Researcher: The target is a DnaB-like helicase N-terminal domain-containing protein from Enterobacteriaceae, and the binder is an antibody Fv.

Target: MRQDIEASVIGGLLIGGLTPTASDVLATLEPEAFSIPLYRKAFEVIRKQARNRNLIDALMVAEACGEEHFTSILMTSKNCPSAANLKGYAGMVADNYHRRLVLEISKRAARTVLTGMCYSVGSATRQGSSS

Starting Fv: VH: DVQLQESGPSLVKPSQTLSLTCSVTGDSITSDHWSWIRKFPGNRLEYMGFVTLGGRVKYNPSLKSRISITRDTSKNQYYLDLNSVTTEDTATYYCANFLQEYWGQGTLVTVSA VL: DIVLTQSPATLSVTPGNSVSLSCRASQSIRTYLHWYQQKSHESPRLLIKYATTLESGIPSRFSGSGSGTDFTLSINSVETEDFGMYFCQQLFSSRLTFGGGTKLEIK

Folding the sequences together gives this model.
């Protein structure tokens, strides 16, 4: 299967509409969880429509995403394998997002420790005692 | 292999409704978006509108008060109704999927008194 | 609406020579352009998807290029079965539009 997991979340929302499962996905998943800008934009639009119009409509979403995205969004709904697996795909997108966040936090922590180690090594050389 | 075939009358009188059927084989009409396109005498092509895989429609604004696209998923068919036709609606009518990878054979509809 | 202007309107060529057909959009459509061939009494046939991608089953003498507003369909060593009408179509906007066509005819 060559379909993007993120595309499957967007496609599942577009073909399934505003179900209780869709509402849960929209409430728990943030747009930043989507690494692909097209799908991040689509998720933002879908969430706005659900909030403001109490519906999810693929054609209205495609129009709202802008002309340059219209065909791509409309074809995302065609290529979706099933709305039935929306919760599963949303969980995978969330897991991938959390892995990216953990990696970024770990990189920042590692840089901070290395910078602090360089500073502490200089300080320890001047200090000869333990406290 | 997807195949599309248009059917309907070849002659329609002015002010009547032009009604065409597209029969699709080799794929379900719920698996794609489906279009109607027409070619006027003089080789001008006009995109008339489409129906999404979920049954929603989008029409060319120039036709919006006169056009209706519907479908019957149990027959794997979709339909064109064009109301209040004039001689200017004389054209060859084609059904096609949304990206127009597959086209029907086309059916000439003449609007004449 | 996005207007597609095809030029020339008619192109006469001797078989074996190469030709280029132009399609110009009234605004940028990035690469969202298809090319079609239509022979007399036949349905249109998709040749090129998204400006440059050759459709399966189309001879390699056909190629597409361009992005933004200026697009070209090239036919290397035109064959007798290539004569007919050629149309471009944009799929950038929700109101899909076609160009006016170029007739390729024998010189």

Where is the site?

Modeller: Mostly on target helices, where Leu59, Phe70, Thr71, Leu74 and Met75 lie among charged residues such as Glu63 and Lys78. Target loops add Asp57, Glu67 and Glu68. Numbering is sequential along each chain, and antibody residues are marked heavy or light. All structures and binding effects here are computed, not measured.

Researcher: Take heavy Q100L with light L91S, both in third CDRs. Heavy Gln100 has no steady contact, and the light Leu91 backbone hydrogen-bonds to target Thr71.

Modeller: Predicted binding is greatly improved, and this mutant becomes the parent. Light Ser91 keeps the bond, heavy Leu100 makes no steady contact, and heavy Phe98 leaves target Met75. These contacts don't explain the gain.

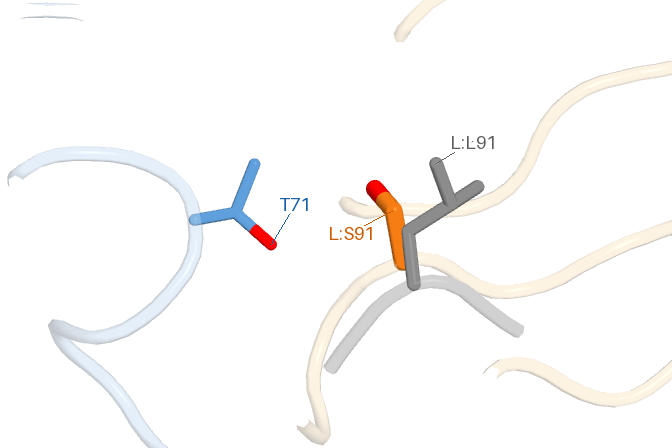
Light L91S beside Thr71, with the old side chain gray, the new orange and target residues blue. Each close-up shows one of several predicted models, with close polar atoms joined by dashes; only those that persist from model to model count as bonds in the text.

Researcher: What about heavy S31N with light Y32F, in the first CDRs? The serine grazes target Lys78, and the tyrosine hydrogen-bonds to target Ser72.

Modeller: The pair is predicted to be harmless, with no gain, so the parent stays. Heavy Asn31 still grazes Lys78. Light Phe32 lacks the hydroxyl and only brushes Ser72, suggesting that bond is dispensable.

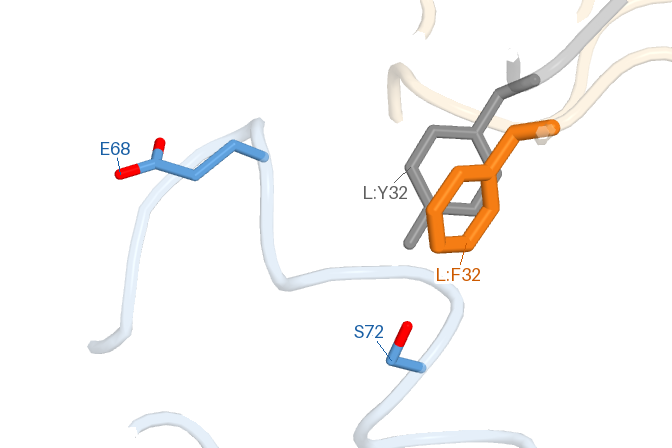
Light Y32F with target Glu68 and Ser72.

Researcher: And heavy R56A with light S91G? Heavy Arg56, in CDR-H2, lies against target Leu59 and forms a salt bridge with target Asp57. Light Ser91 bonds to Thr71.

Modeller: This mutant is predicted to bind more weakly. Light Gly91 keeps the backbone bond, while heavy Ala56 reaches only Leu59. The lost charge pair is a likely cause.

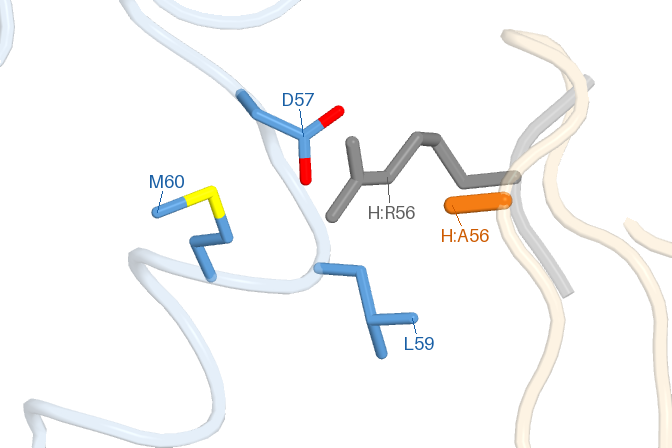
Heavy R56A with target Asp57, Leu59 and Met60.

Researcher: Consider heavy L53E and V57G, both in CDR-H2. The leucine rests on target Ile15, Ser77 and Lys78, and the valine skims Leu59.

Modeller: They are expected to reduce affinity sharply. No reliable pose emerges, so reasons are tentative: glutamate may sit poorly near nonpolar Ile15, or glycine may loosen the loop.

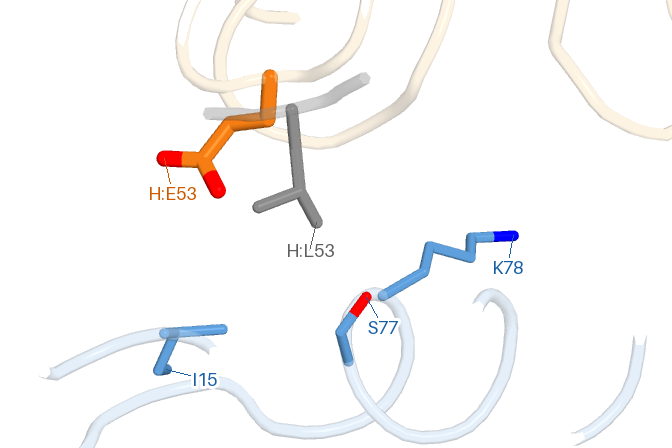
Heavy L53E laid onto the parent's pose, with target Ile15, Ser77 and Lys78.

Researcher: How about heavy F50R with light Y32R? Heavy Phe50, in CDR-H2, covers target Leu59, Phe70 and Leu74, while light Tyr32 bonds to Ser72.

Modeller: The modelled interaction gets far weaker, and the placement is uncertain. Burying a charge against three hydrophobic side chains is probably costly, though the light-chain arginine may contribute.

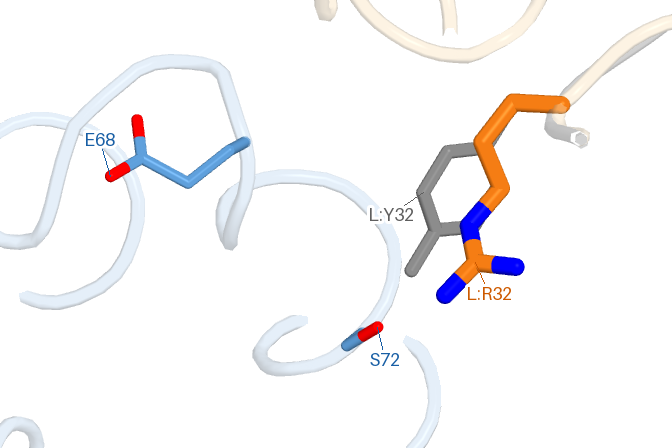
Light Y32R laid onto the parent's pose, with target Glu68 and Ser72.

Researcher: Suppose heavy R56Y joins light S91N, changing the residues that bond to target Asp57 and Thr71.

Modeller: Predicted binding is greatly reduced. Light Asn91 retains the backbone bond. Heavy Tyr56 touches Asp57 but offers no positive charge and loses Leu59, which may account for part of the drop.

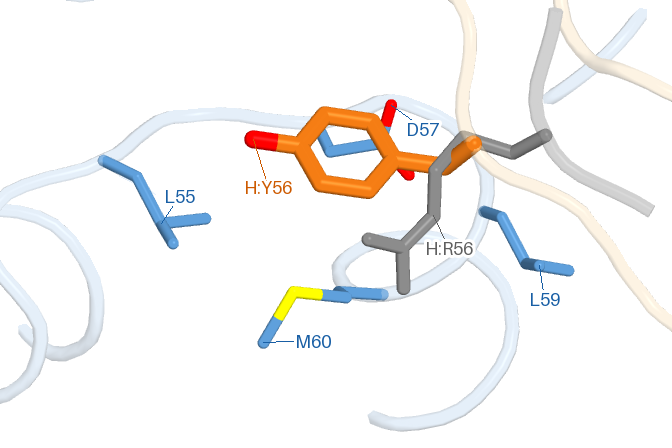
Heavy R56Y with target Leu55, Asp57, Leu59 and Met60.

Researcher: What of heavy L53W with light F92M? Heavy Leu53 meets target Ile15, Ser77 and Lys78, and light Phe92, in CDR-L3, meets Glu67 and Glu68.

Modeller: Predicted binding is essentially unchanged. Heavy Trp53 contacts target Leu14 and Ile15 and hydrogen-bonds to Ser77. Light Met92 keeps Glu68 and adds a backbone bond to Thr71. The new contacts may merely offset those lost.

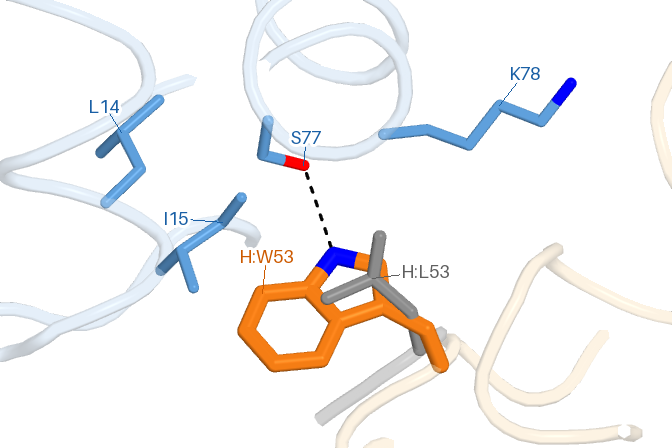
Heavy L53W with target Leu14, Ile15, Ser77 and Lys78.

Researcher: Now heavy F50Y with light Y32F. One adds a hydroxyl to the ring on target Leu59, Phe70 and Leu74, and the other removes the hydroxyl at Ser72.

Modeller: The combination is predicted to be very harmful, and yields no trustworthy pose. Light Y32F is tolerated alongside heavy S31N, so suspicion falls on heavy Tyr50, whose hydroxyl may not suit that greasy patch.

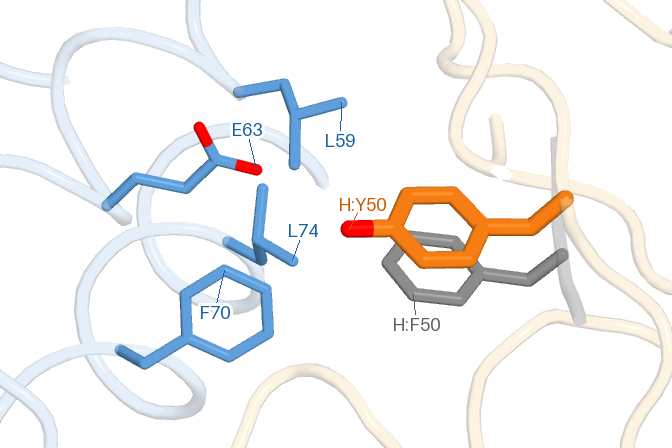
Heavy F50Y with target Leu59, Glu63, Phe70 and Leu74.

Researcher: And heavy F50L, over the same patch, with light S94D? That CDR-L3 serine sits against target Phe70.

Modeller: No real change in affinity is expected. Heavy Leu50 only brushes Leu74, but heavy Lys58 gains contact with Phe70. Light Asp94 stays on Phe70 despite the like charge of target Glu67 nearby. Heavy position 50 may need nonpolar character more than a ring.

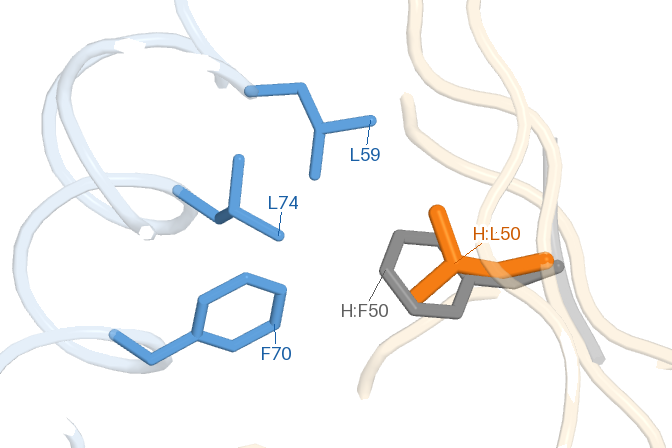
Heavy F50L with target Leu59, Phe70 and Leu74.

Researcher: Take heavy D32W with light S94F. The CDR-H1 aspartate lies against target Lys78, and the serine against Phe70.

Modeller: This mutant is predicted to bind much more weakly. Heavy Trp32 spreads over target Met75, Ser77 and Lys78, and light Phe94 adds Glu67, but light Phe92 loses Glu68. Crowding, or removing the negative charge beside Lys78, could outweigh the added contact.

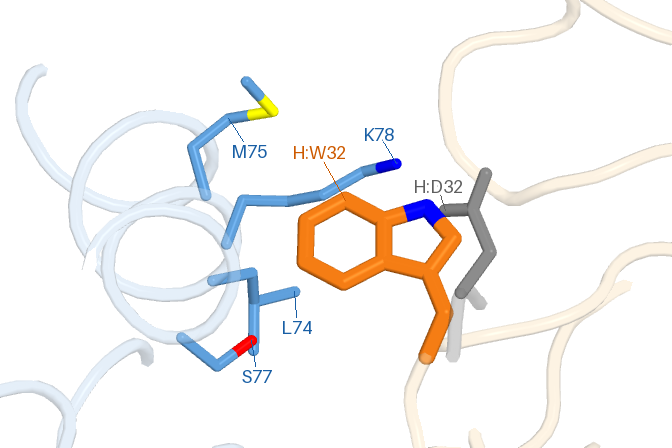
Heavy D32W with target Leu74, Met75, Ser77 and Lys78.

Researcher: What about heavy L99M with light Y32F? The CDR-H3 leucine touches target Met75, and the tyrosine bonds to Ser72.

Modeller: The pair is expected to enhance affinity and is carried forward as the parent. Heavy Met99 reaches both Thr71 and Met75, while light Phe32 skims Ser72. The longer, flexible methionine plausibly fits this helix better, though no mutant isolates it.

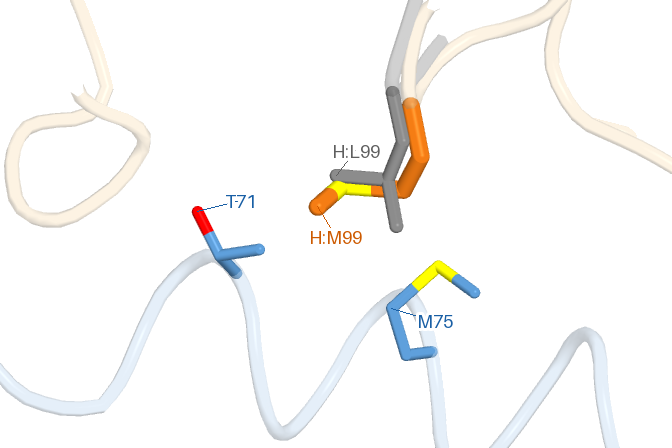
Heavy L99M with target Thr71 and Met75.

Researcher: Consider heavy R56W and F98L. The arginine pairs with target Asp57, and the CDR-H3 phenylalanine rests on Thr71 and Leu74.

Modeller: The modelled interaction gets much weaker, even though heavy Glu101 gains a salt bridge to target Lys78. Heavy Trp56 hydrogen-bonds to Asp57, probably a poor substitute for a charge pair, and heavy Leu98 loses Thr71. Either could matter.

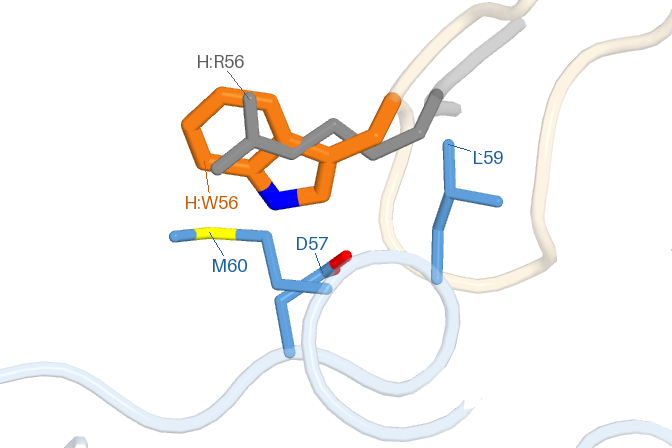
Heavy R56W with target Asp57, Leu59 and Met60.

Researcher: And heavy S31D with F50Y? The serine grazes target Lys78, and the phenylalanine covers Leu59, Phe70 and Leu74.

Modeller: Predicted binding is again sharply reduced. Heavy Asp31 still only grazes Lys78. Heavy Tyr50 keeps Leu74 alone, and heavy Lys58 leaves Leu59, consistent with the hydroxyl disrupting the patch.

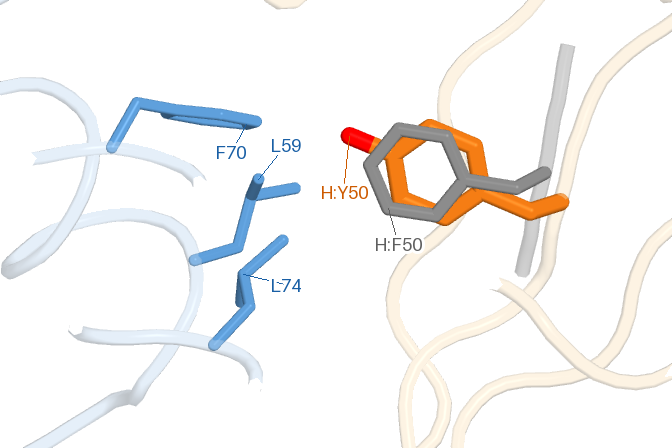
Heavy F50Y with target Leu59, Phe70 and Leu74.

Researcher: How about light T31N in CDR-L1 with light L96W in CDR-L3? Neither old residue has a steady contact.

Modeller: They are predicted to be harmless but no help, so the parent stands. Light Asn31 stays clear of the target and light Trp96 just brushes Thr71, presumably too little to matter.

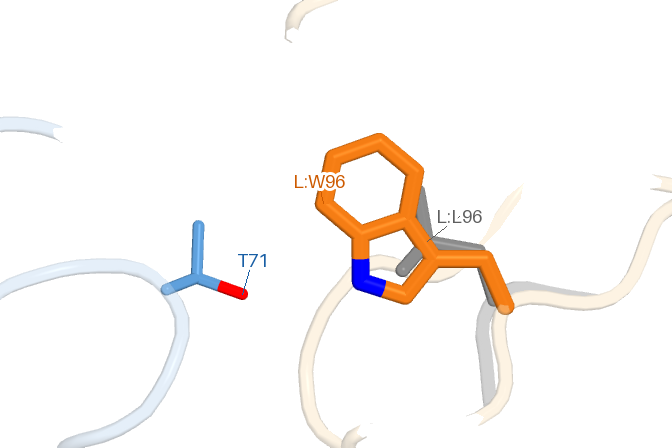
Light L96W beside target Thr71.

Researcher: Suppose light L96W comes with heavy V57A instead. The leucine makes no steady contact, and the valine skims target Leu59.

Modeller: Predicted binding is about the same. Heavy Ala57 still skims Leu59, and light Trp96 hydrogen-bonds to Thr71, but that bond brings no evident gain.

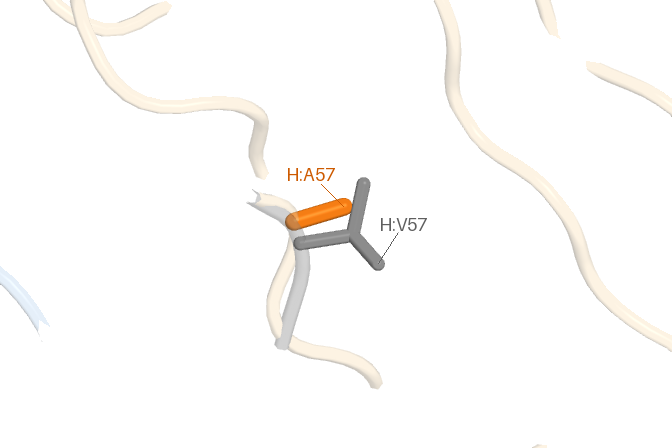
Close-up of heavy V57A.

Researcher: What of heavy S31N with light T31N? The serine grazes target Lys78, and the threonine has no steady partner.

Modeller: Affinity is expected to hold steady. Neither asparagine adds a contact, probably because both sit at the fringe of the interface.

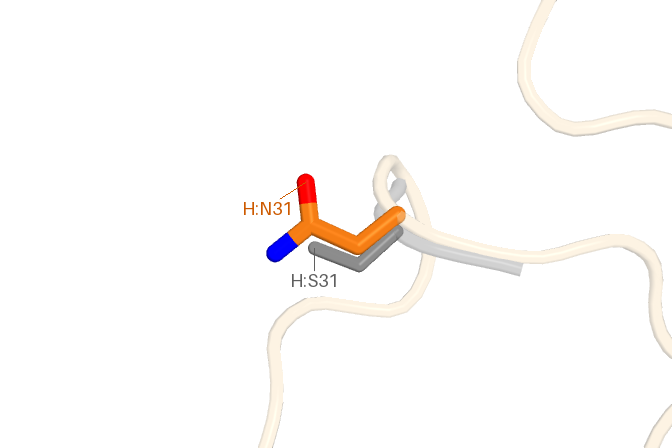
Close-up of heavy S31N.

Researcher: Which design is best overall?

Modeller: The parent carrying heavy L99M and Q100L with light Y32F and L91S. It is predicted to bind far more tightly than the start, with a confidently modelled interface.

Final Fv: VH: DVQLQESGPSLVKPSQTLSLTCSVTGDSITSDHWSWIRKFPGNRLEYMGFVTLGGRVKYNPSLKSRISITRDTSKNQYYLDLNSVTTEDTATYYCANFMLEYWGQGTLVTVSA VL: DIVLTQSPATLSVTPGNSVSLSCRASQSIRTFLHWYQQKSHESPRLLIKYATTLESGIPSRFSGSGSGTDFTLSINSVETEDFGMYFCQQSFSSRLTFGGGTKLEIK

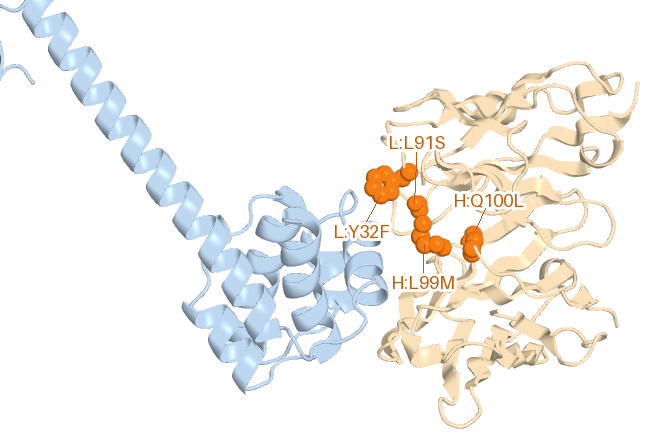
The final complex, target pale blue and binder pale orange, with mutated side chains as orange spheres.

Researcher: So what does this target want?

Modeller: The predictions favor a nonpolar center: phenylalanine or leucine at heavy 50, facing target Leu59, Phe70 and Leu74, with heavy Phe98 and Met99 along Thr71, Leu74 and Met75. Around it they favor complementary charges, chiefly heavy Arg56 on target Asp57, with heavy Lys58 on Glu63 and heavy Asp32 near Lys78. Heavy His33 hydrogen-bonds to the target's Leu74 backbone and Ser77, and heavy 53 suits a hydrophobic residue. Light Ser91, bonding to Thr71 through its backbone, and heavy Leu100 are best kept together.

The predictions disfavor tyrosine or arginine at heavy 50, losing heavy Arg56, glutamate at heavy 53 with glycine at heavy 57, and large aromatics at both heavy 32 and light 94. Since every mutant carries two mutations, each single-position preference remains an inference.